The target is a bacterial Fido domain-containing protein: MAKRPGETSYKETAFGIIPRSKLIPLEIEGIKRAWDFVLKKSAKNKLPLATSFIKKAHQVGFGWIFPELGGKFRKINVTVSKHTPPKFYFVSQEMDNFTKDLQVRIKHLPKIEDEKFINELISLLAWSHHKFLWIHPFQDYNGRIGRLLINIILLNLNLPPIELKVETTAGRKKYVKALQLADSHNYIKLENIFNSAIDEMANELNSKK
The binder is a 64-residue minibinder, whose starting sequence is: MEKTLKEVYAEVMASGSPEDKAYLEKFNPSTIEYFDEYLKENPDDEDISTLVIEDGSLVLRARY

Co-folded model of the target and the binder:
Amino acid sequence: MAKRPGETSYKETAFGIIPRSKLIPLEIEGIKRAWDFVLKKSAKNKLPLATSFIKKAHQVGFGWIFPELGGKFRKINVTVSKHTPPKFYFVSQEMDNFTKDLQVRIKHLPKIEDEKFINELISLLAWSHHKFLWIHPFQDYNGRIGRLLINIILLNLNLPPIELKVETTAGRKKYVKALQLADSHNYIKLENIFNSAIDEMANELNSKK
Amino acid sequence: MEKTLKEVYAEVMASGSPEDKAYLEKFNPSTIEYFDEYLKENPDDEDISTLVIEDGSLVLRARY
């Protein structure tokens, strides 16, 4: 497939060099493909919370657009806001450590009937979402995959997916600010965002009665 | 004023590490020109990462 090594670029796709306005619909289809892949896997078994599964989801969603980037960890160092993520050559180890920690934390959640379950779930979602984005493992689409990861966790807990409101200007500013505060170990705003999304999910379930 | 991708490319090719050169050699020259024109017209685009040189090394400035 890669007949022209060294010609892959950030905007260079399997469909050629594309203006940003034409890339947006492909990106929407990409995350839909990643979600459909996740749903198909969840119908058969619990989803593996492993680095390889996260990479596979990224590959399914974006590898058809960007063959040289999809499913592959970045090979360049990055900065995100005022944070410096791990050097690219440590990303694989950081992701393995993260997914093992996530699995342990999920295992130690209270039972769903416990009064403490919701607050501990909110804390876990905020930590895991932020930690994934803090590592910044891919060259692109980390936000989209990070939000997908939240719903992978919820599916494994037999809970409906949630939506973070990142499409509006106000919602995105609130979300970015919450992530920046989490860089300094202040999770309050990020936890509030997850609390609101869970409330909306619960309200939608009640309105279907 | 931040350097353009064309200026970053030239500086890395002149004095960058082998790894940084290899990363930039993946870019089609027309893609470099396209990105510089796009960034000039859209300086505050939140969804586009930029390439910069920090402490002599190529770094991708990404956003959440």

Fido domains are best known for attaching AMP or related groups to other proteins. The site here combines a target strand, V78 to V80, with the loop before it (K75 to N77), nearby helices carrying F88, L133, L179 and D183, and a stretch near the target's start, from P5 to I17. In the starting design, the binder's second strand, L58 to A62, lies along the target strand. The binder's Y64 sits just beyond, among the target's V80, L133 and L179, while its helix 2 brings Y23 to the target's I76 and Q139.

Every structure and every effect on binding described here is computed, and none has been tested in the laboratory.

Each trial changes the parent sequence, meaning the best design so far. A substitution predicted to improve it becomes part of the next parent; otherwise the parent stays as it was.

## Trial 1: T31Y/A62V

Problem: Binder T31, on helix 3, only grazes the target's E12 and I17. Binder A62, on strand 2, pairs backbone to backbone with target T79 and packs against target H136. Is T31Y/A62V harmful or helpful to the complex with the target?

Solution: Helpful, by prediction, and the double variant becomes the parent sequence. The modeled pose shifts. Y31 now packs on target Y10, while V62 keeps T79 and H136 and adds V80 and a backbone pairing with S81. Binder N28 also reaches target I17, and Y64 reaches Q180. Valine's larger nonpolar side chain probably suits V80, but the two substitutions are not separated.

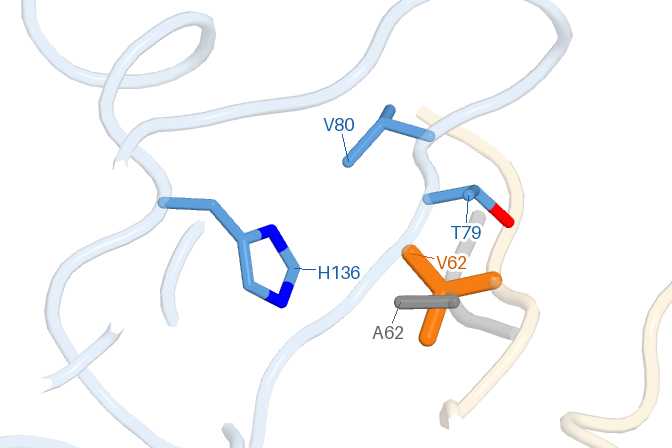
A62V beside target residues T79, V80 and H136, with the old side chain in gray, the new one in orange and the target in blue. Throughout, dashed lines are the polar contacts of just the one model drawn; the text follows the consensus of the predictions, so the two can differ.

## Trial 2: R61P

Problem: Binder R61 sits mid-strand between two residues that face the target, and itself makes only marginal contact with target T79. Would R61P hurt how this binder sticks to the target?

Solution: No, the prediction is no real effect, and the parent sequence stays. P61 is just as marginal against T79. The pose shifts, and neighboring L60 loses its packing on the target's I76 and V78. R61 had little contact to lose, which may be part of the answer, but the contacts don't explain why L60's loss costs so little.

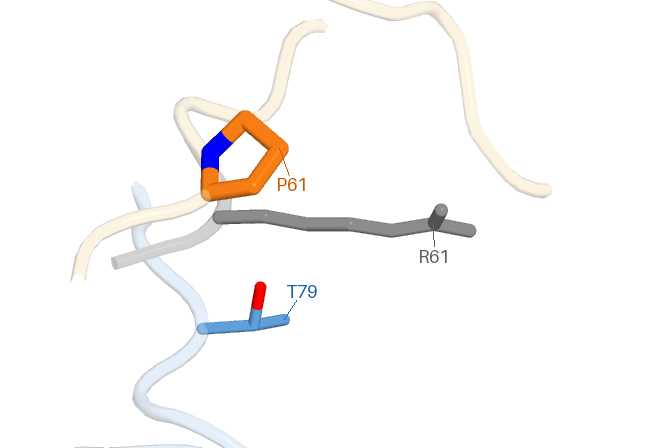
R61P beside target residue T79.

## Trial 3: L60Y

Problem: Binder L60 is central to strand 2. Its side chain packs on the target's I76 and V78, and its backbone pairs with N77 and T79. Does L60Y undermine what the parent sequence already does well against the target?

Solution: Yes, it is predicted to undermine it, and the parent sequence is kept. Yet Y60 retains all those contacts and adds target Q139, while binder N28 gains target E12. The contact list therefore doesn't account for the loss. One possibility is that a bulky aromatic ring is a poorer fit here than leucine.

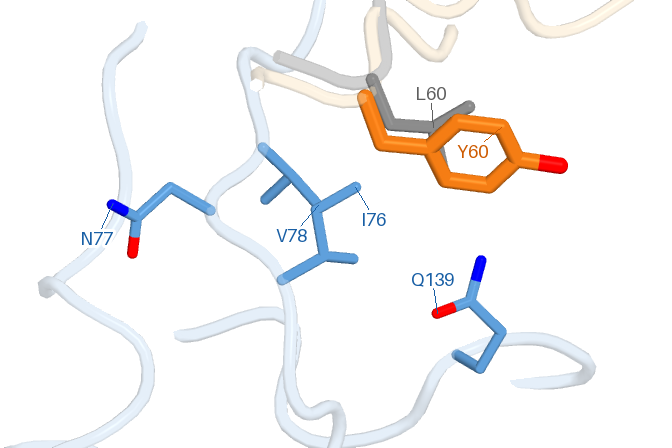
L60Y beside target residues I76, N77, V78 and Q139.

## Trial 4: N28H/Y64F

Problem: Binder N28, in a loop, packs on target I17. Binder Y64 packs among the target's V80, L133, L179, Q180 and D183; its side chain hydrogen-bonds to D183 and its backbone to R172. Classify the effect of N28H/Y64F on binding to the target as increased, decreased, or unchanged.

Solution: Decreased, according to the model, so the parent sequence carries on. No reliable placement emerges for the variant, so its new contacts are unknown. Phenylalanine lacks tyrosine's hydroxyl and cannot make the side-chain bond to D183, a likely cost. How much N28H contributes is unresolved.

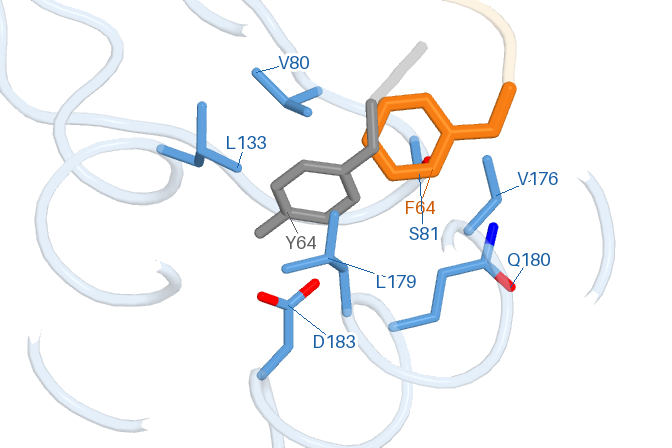
Y64F, laid onto the earlier design's pose, beside target residues V80, S81, L133, V176, L179, Q180 and D183.

## Trial 5: S30K

Problem: Binder S30, on helix 3, has no steady contact with the target. Describe how the S30K variant binds the target compared with the parent sequence.

Solution: It is predicted to bind more tightly, and K30 joins the parent sequence. The new lysine comes only marginally close to target I17. That is too little to explain the gain, so the reason stays open.

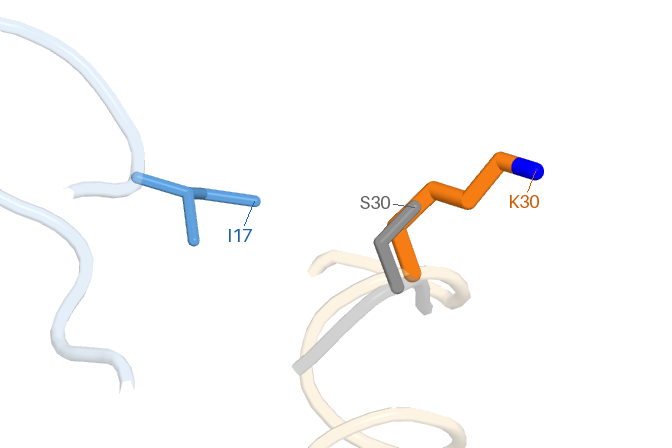
S30K beside target residue I17.

## Trial 6: E54Y

Problem: Binder E54, on strand 1, skims target T79 without settling on it. Judge the E54Y variant: does binding to the target drop?

Solution: Yes, it drops by a large margin in the prediction, and E54 stays in the parent sequence. The model finds no dependable position for the variant, so no replacement contacts can be named. E54's slight contact doesn't explain so large a fall. Loss of its negative charge is one candidate.

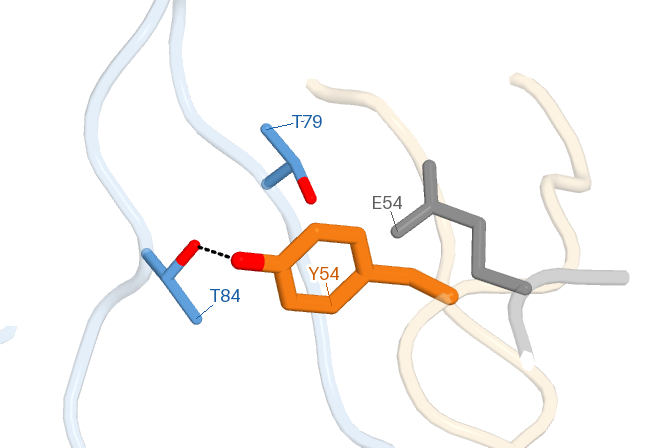
E54Y beside target residues T79 and T84.

## Trial 7: E19D/Y23F

Problem: Both positions are on binder helix 2. E19 has no steady target contact. Y23 packs on the target's I76 and Q139 and hydrogen-bonds to Q139. Is E19D/Y23F harmful or helpful to the complex with the target?

Solution: Helpful, the model predicts, and both substitutions enter the parent sequence. D19 now packs on target F88. F23 still packs on I76 and Q139 but gives up the hydrogen bond. A fully nonpolar ring may suit I76 well enough to offset that loss, though the trial cannot say which substitution brings the gain.

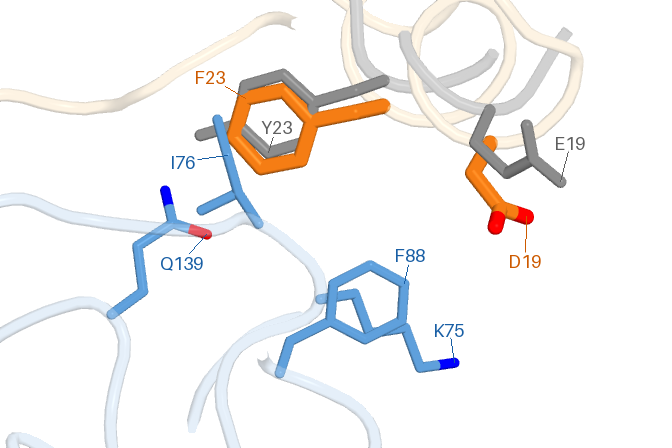
E19D/Y23F beside target residues K75, I76, F88 and Q139.

## Trial 8: L60H

Problem: Binder L60 still packs on the target's I76 and V78 and pairs through its backbone with N77 and T79. Would L60H hurt how this binder sticks to the target?

Solution: Yes, it's predicted to hurt badly, and L60 remains in the parent sequence. The variant has no trustworthy modeled pose, so its contacts cannot be read. Histidine is more polar than leucine, which probably makes it a poor partner for I76 and V78.

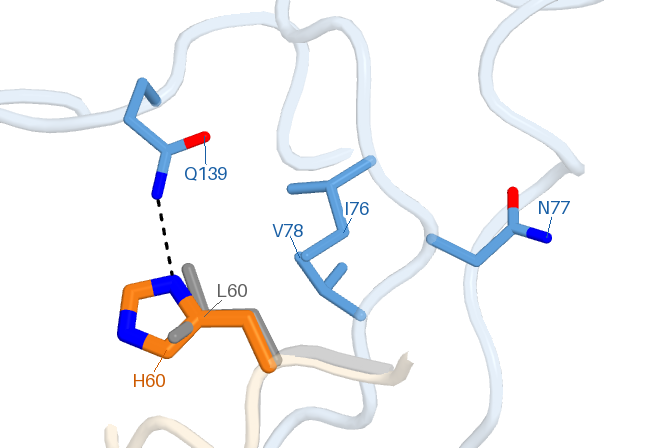
L60H beside target residues I76, N77, V78 and Q139.

## Trial 9: V59I

Problem: Binder V59, next along strand 2, packs on target V78. Does V59I undermine what the parent sequence already does well against the target?

Solution: No, it is predicted to keep pace, and the parent sequence is unchanged. I59 touches the target's N77 and T79 as well as V78, yet no clear benefit follows. Isoleucine is only slightly larger than valine and equally nonpolar, which may be why so little changes.

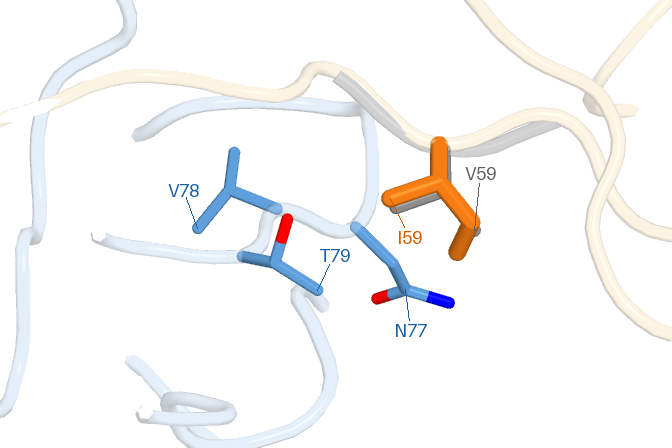
V59I beside target residues N77, V78 and T79.

## Trial 10: L58Y/V59S

Problem: Binder L58, near the start of strand 2, packs on target I76, and its neighbor V59 packs on target V78. Classify the effect of L58Y/V59S on binding to the target as increased, decreased, or unchanged.

Solution: Decreased, and strongly, in the prediction; the parent sequence keeps L58 and V59. The variant's placement is too uncertain to assign new contacts. Serine is small and polar, so it probably gives V78 a weaker partner than valine does, but the share owed to each substitution is unknown.

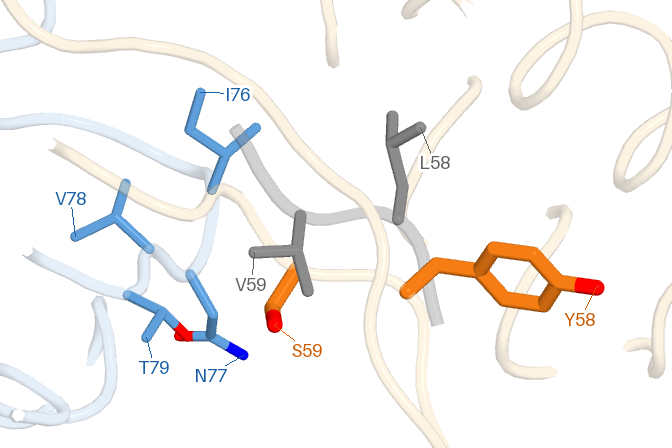
L58Y/V59S beside target residues I76, N77, V78 and T79.

## Trial 11: L60M

Problem: Binder L60 holds the same place against the target's I76 and V78, with backbone pairing to N77 and T79. Describe how the L60M variant binds the target compared with the parent sequence.

Solution: It is predicted to bind more tightly, and M60 enters the parent sequence. M60 keeps every one of those contacts and adds target Q139. Y60 reached Q139 too and fared worse, so that contact alone is not the answer. Methionine's slim, nonpolar side chain may simply fit better than a ring.

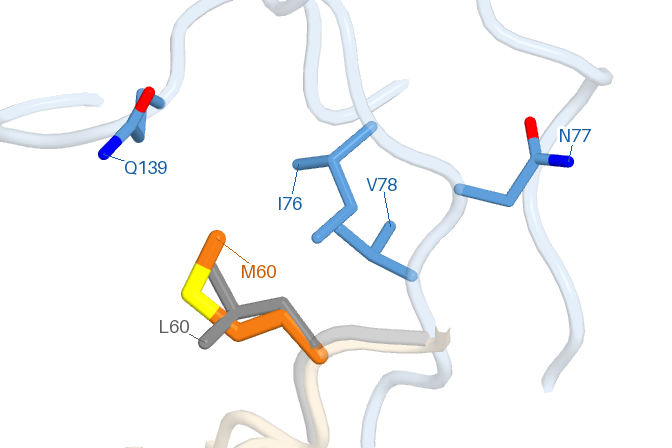
L60M beside target residues I76, N77, V78 and Q139.

## Trial 12: F35I

Problem: Binder F35, on helix 3, packed on target K11 in the starting design but has no steady target contact in the current parent sequence. Judge the F35I variant: does binding to the target drop?

Solution: Yes, a drop is predicted, and F35 stays. I35 comes marginally near target Y10, and binder V59 gains contact with target T79. Neither change explains a loss. The aromatic ring might matter inside the binder itself, but the target contacts cannot show that.

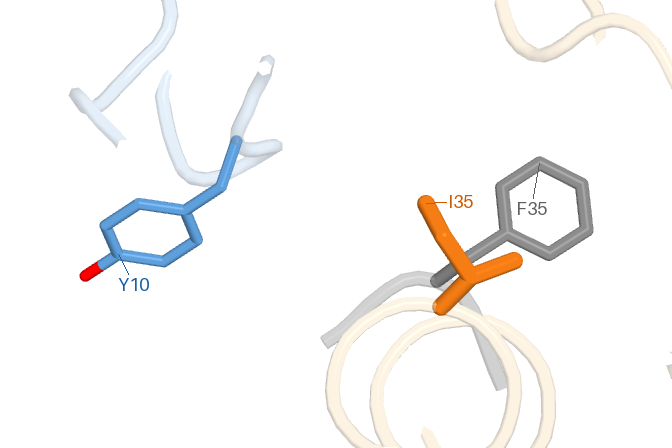
F35I beside target residue Y10.

## Trial 13: F23T/L58F

Problem: Binder F23 packs on the target's I76 and Q139 from helix 2, and binder L58 meets the same I76 from strand 2. Is F23T/L58F harmful or helpful to the complex with the target?

Solution: Harmful, and by a wide margin in the prediction, so the parent sequence holds. The model offers no firm pose for the variant. Threonine is smaller and more polar than phenylalanine, so I76 probably loses nonpolar cover. The effect of L58F cannot be separated.

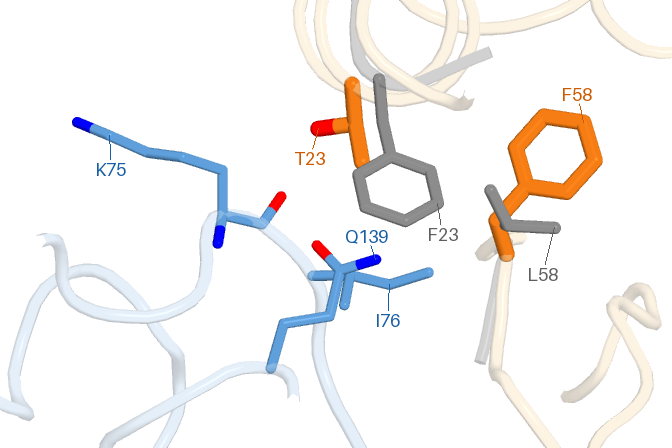
F23T/L58F, laid onto the earlier design's pose, beside target residues K75, I76 and Q139.

## Trial 14: E54G

Problem: Binder E54 makes only its faint contact with target T79. Would E54G hurt how this binder sticks to the target?

Solution: Yes, it's predicted to hurt severely, and E54 is retained. Again the variant's position cannot be modeled with confidence. Glycine removes the whole side chain, including the charge, which is consistent with E54Y's poor showing but doesn't prove the cause.

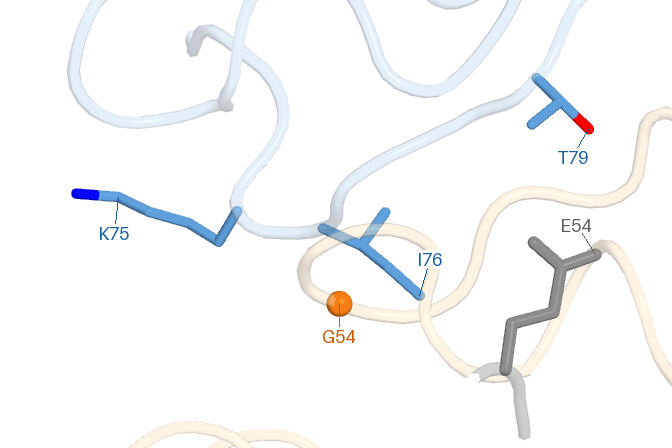
E54G, laid onto the earlier design's pose, beside target residues K75, I76 and T79.

## Trial 15: E54L

Problem: The residue is again binder E54, which barely meets target T79, but leucine retains a sizable side chain without the charge. Does E54L undermine what the parent sequence already does well against the target?

Solution: Yes, the prediction is that it undermines it greatly, and the parent sequence is unchanged. No settled pose is available. Tyrosine, glycine and leucine differ in size but all lack glutamate's negative charge, so charge is the simplest shared explanation. What that charge does is not visible in the target contacts.

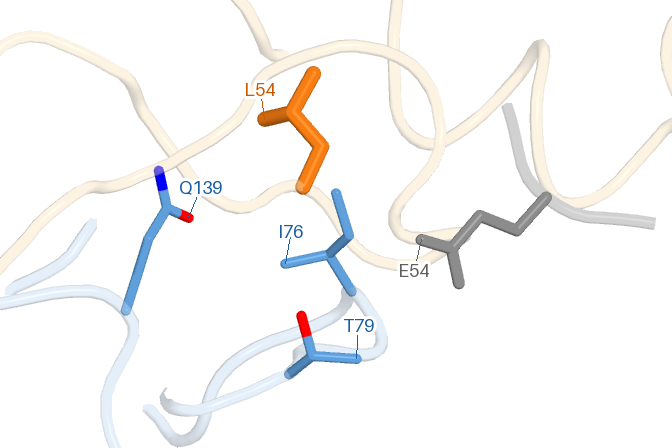
E54L, laid onto the earlier design's pose, beside target residues I76, T79 and Q139.

## Trial 16: L24M/S57E

Problem: Neither binder L24, on helix 2, nor binder S57, at the start of strand 2, has a steady target contact. Classify the effect of L24M/S57E on binding to the target as increased, decreased, or unchanged.

Solution: Increased, by prediction, and both substitutions are carried forward. E57 forms a salt bridge with target K87, while M24 still touches nothing steadily. Opposite charges make E57 the likelier contributor, but L24M was not tried alone.

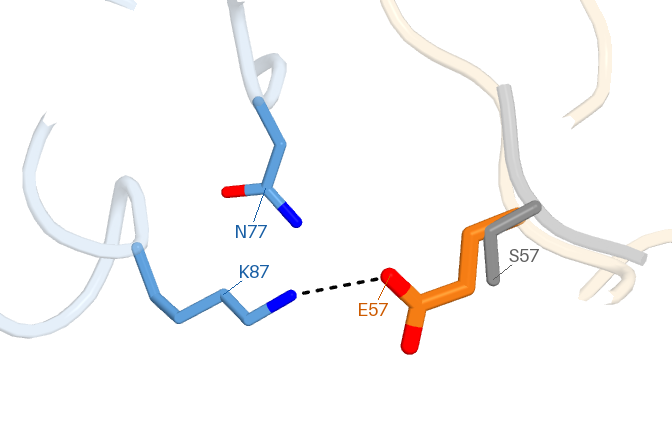
S57E beside target residues N77 and K87.

## What this target wants from a binder

The parent sequence after trial 16 is the best overall, predicted to bind far better than the starting design. It carries E19D, Y23F, L24M, S30K, T31Y, S57E, L60M and A62V: MEKTLKEVYAEVMASGSPDDKAFMEKFNPKYIEYFDEYLKENPDDEDISTLVIEDGELVMRVRY

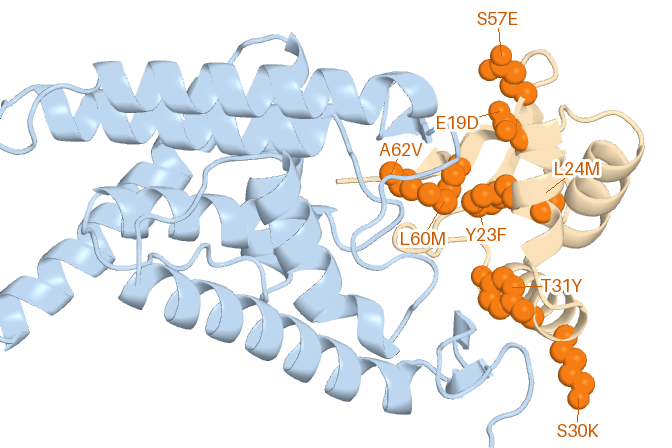
The whole final complex, with the target in pale blue, the binder in pale orange and the side chains that differ from the start as orange spheres.

The predictions favor a binder strand paired with the target's N77 to S81, with nonpolar side chains over I76, V78 and V80. At binder position 60, methionine beats leucine, tyrosine is worse and histidine far worse. Valine or isoleucine serves at 59. L58 and F23 both cover target I76, and the double substitutions that disturbed them did badly, though the blame cannot be divided.

At the strand's end, Y64 suits a mixed pocket: nonpolar V80, L133, V176 and L179, with D183 for its hydroxyl. Keeping that tyrosine is sensible, though Y64F was tried only alongside N28H.

Charge is worth matching at the edges. In the final model, binder E57 faces target K87 and binder K26 faces target E68. Binder helix 3 and the loop after it also meet the target's early residues: Y34 packs on P5, Y10 and I17, and N42's side chain hydrogen-bonds to the backbone of G6. These residues were not varied, so their importance is untested even in the model.

Finally, few contacts do not make a position free to change. E54 should stay glutamate on present evidence, and F35 is better left aromatic than changed to isoleucine, although the target contacts explain neither preference.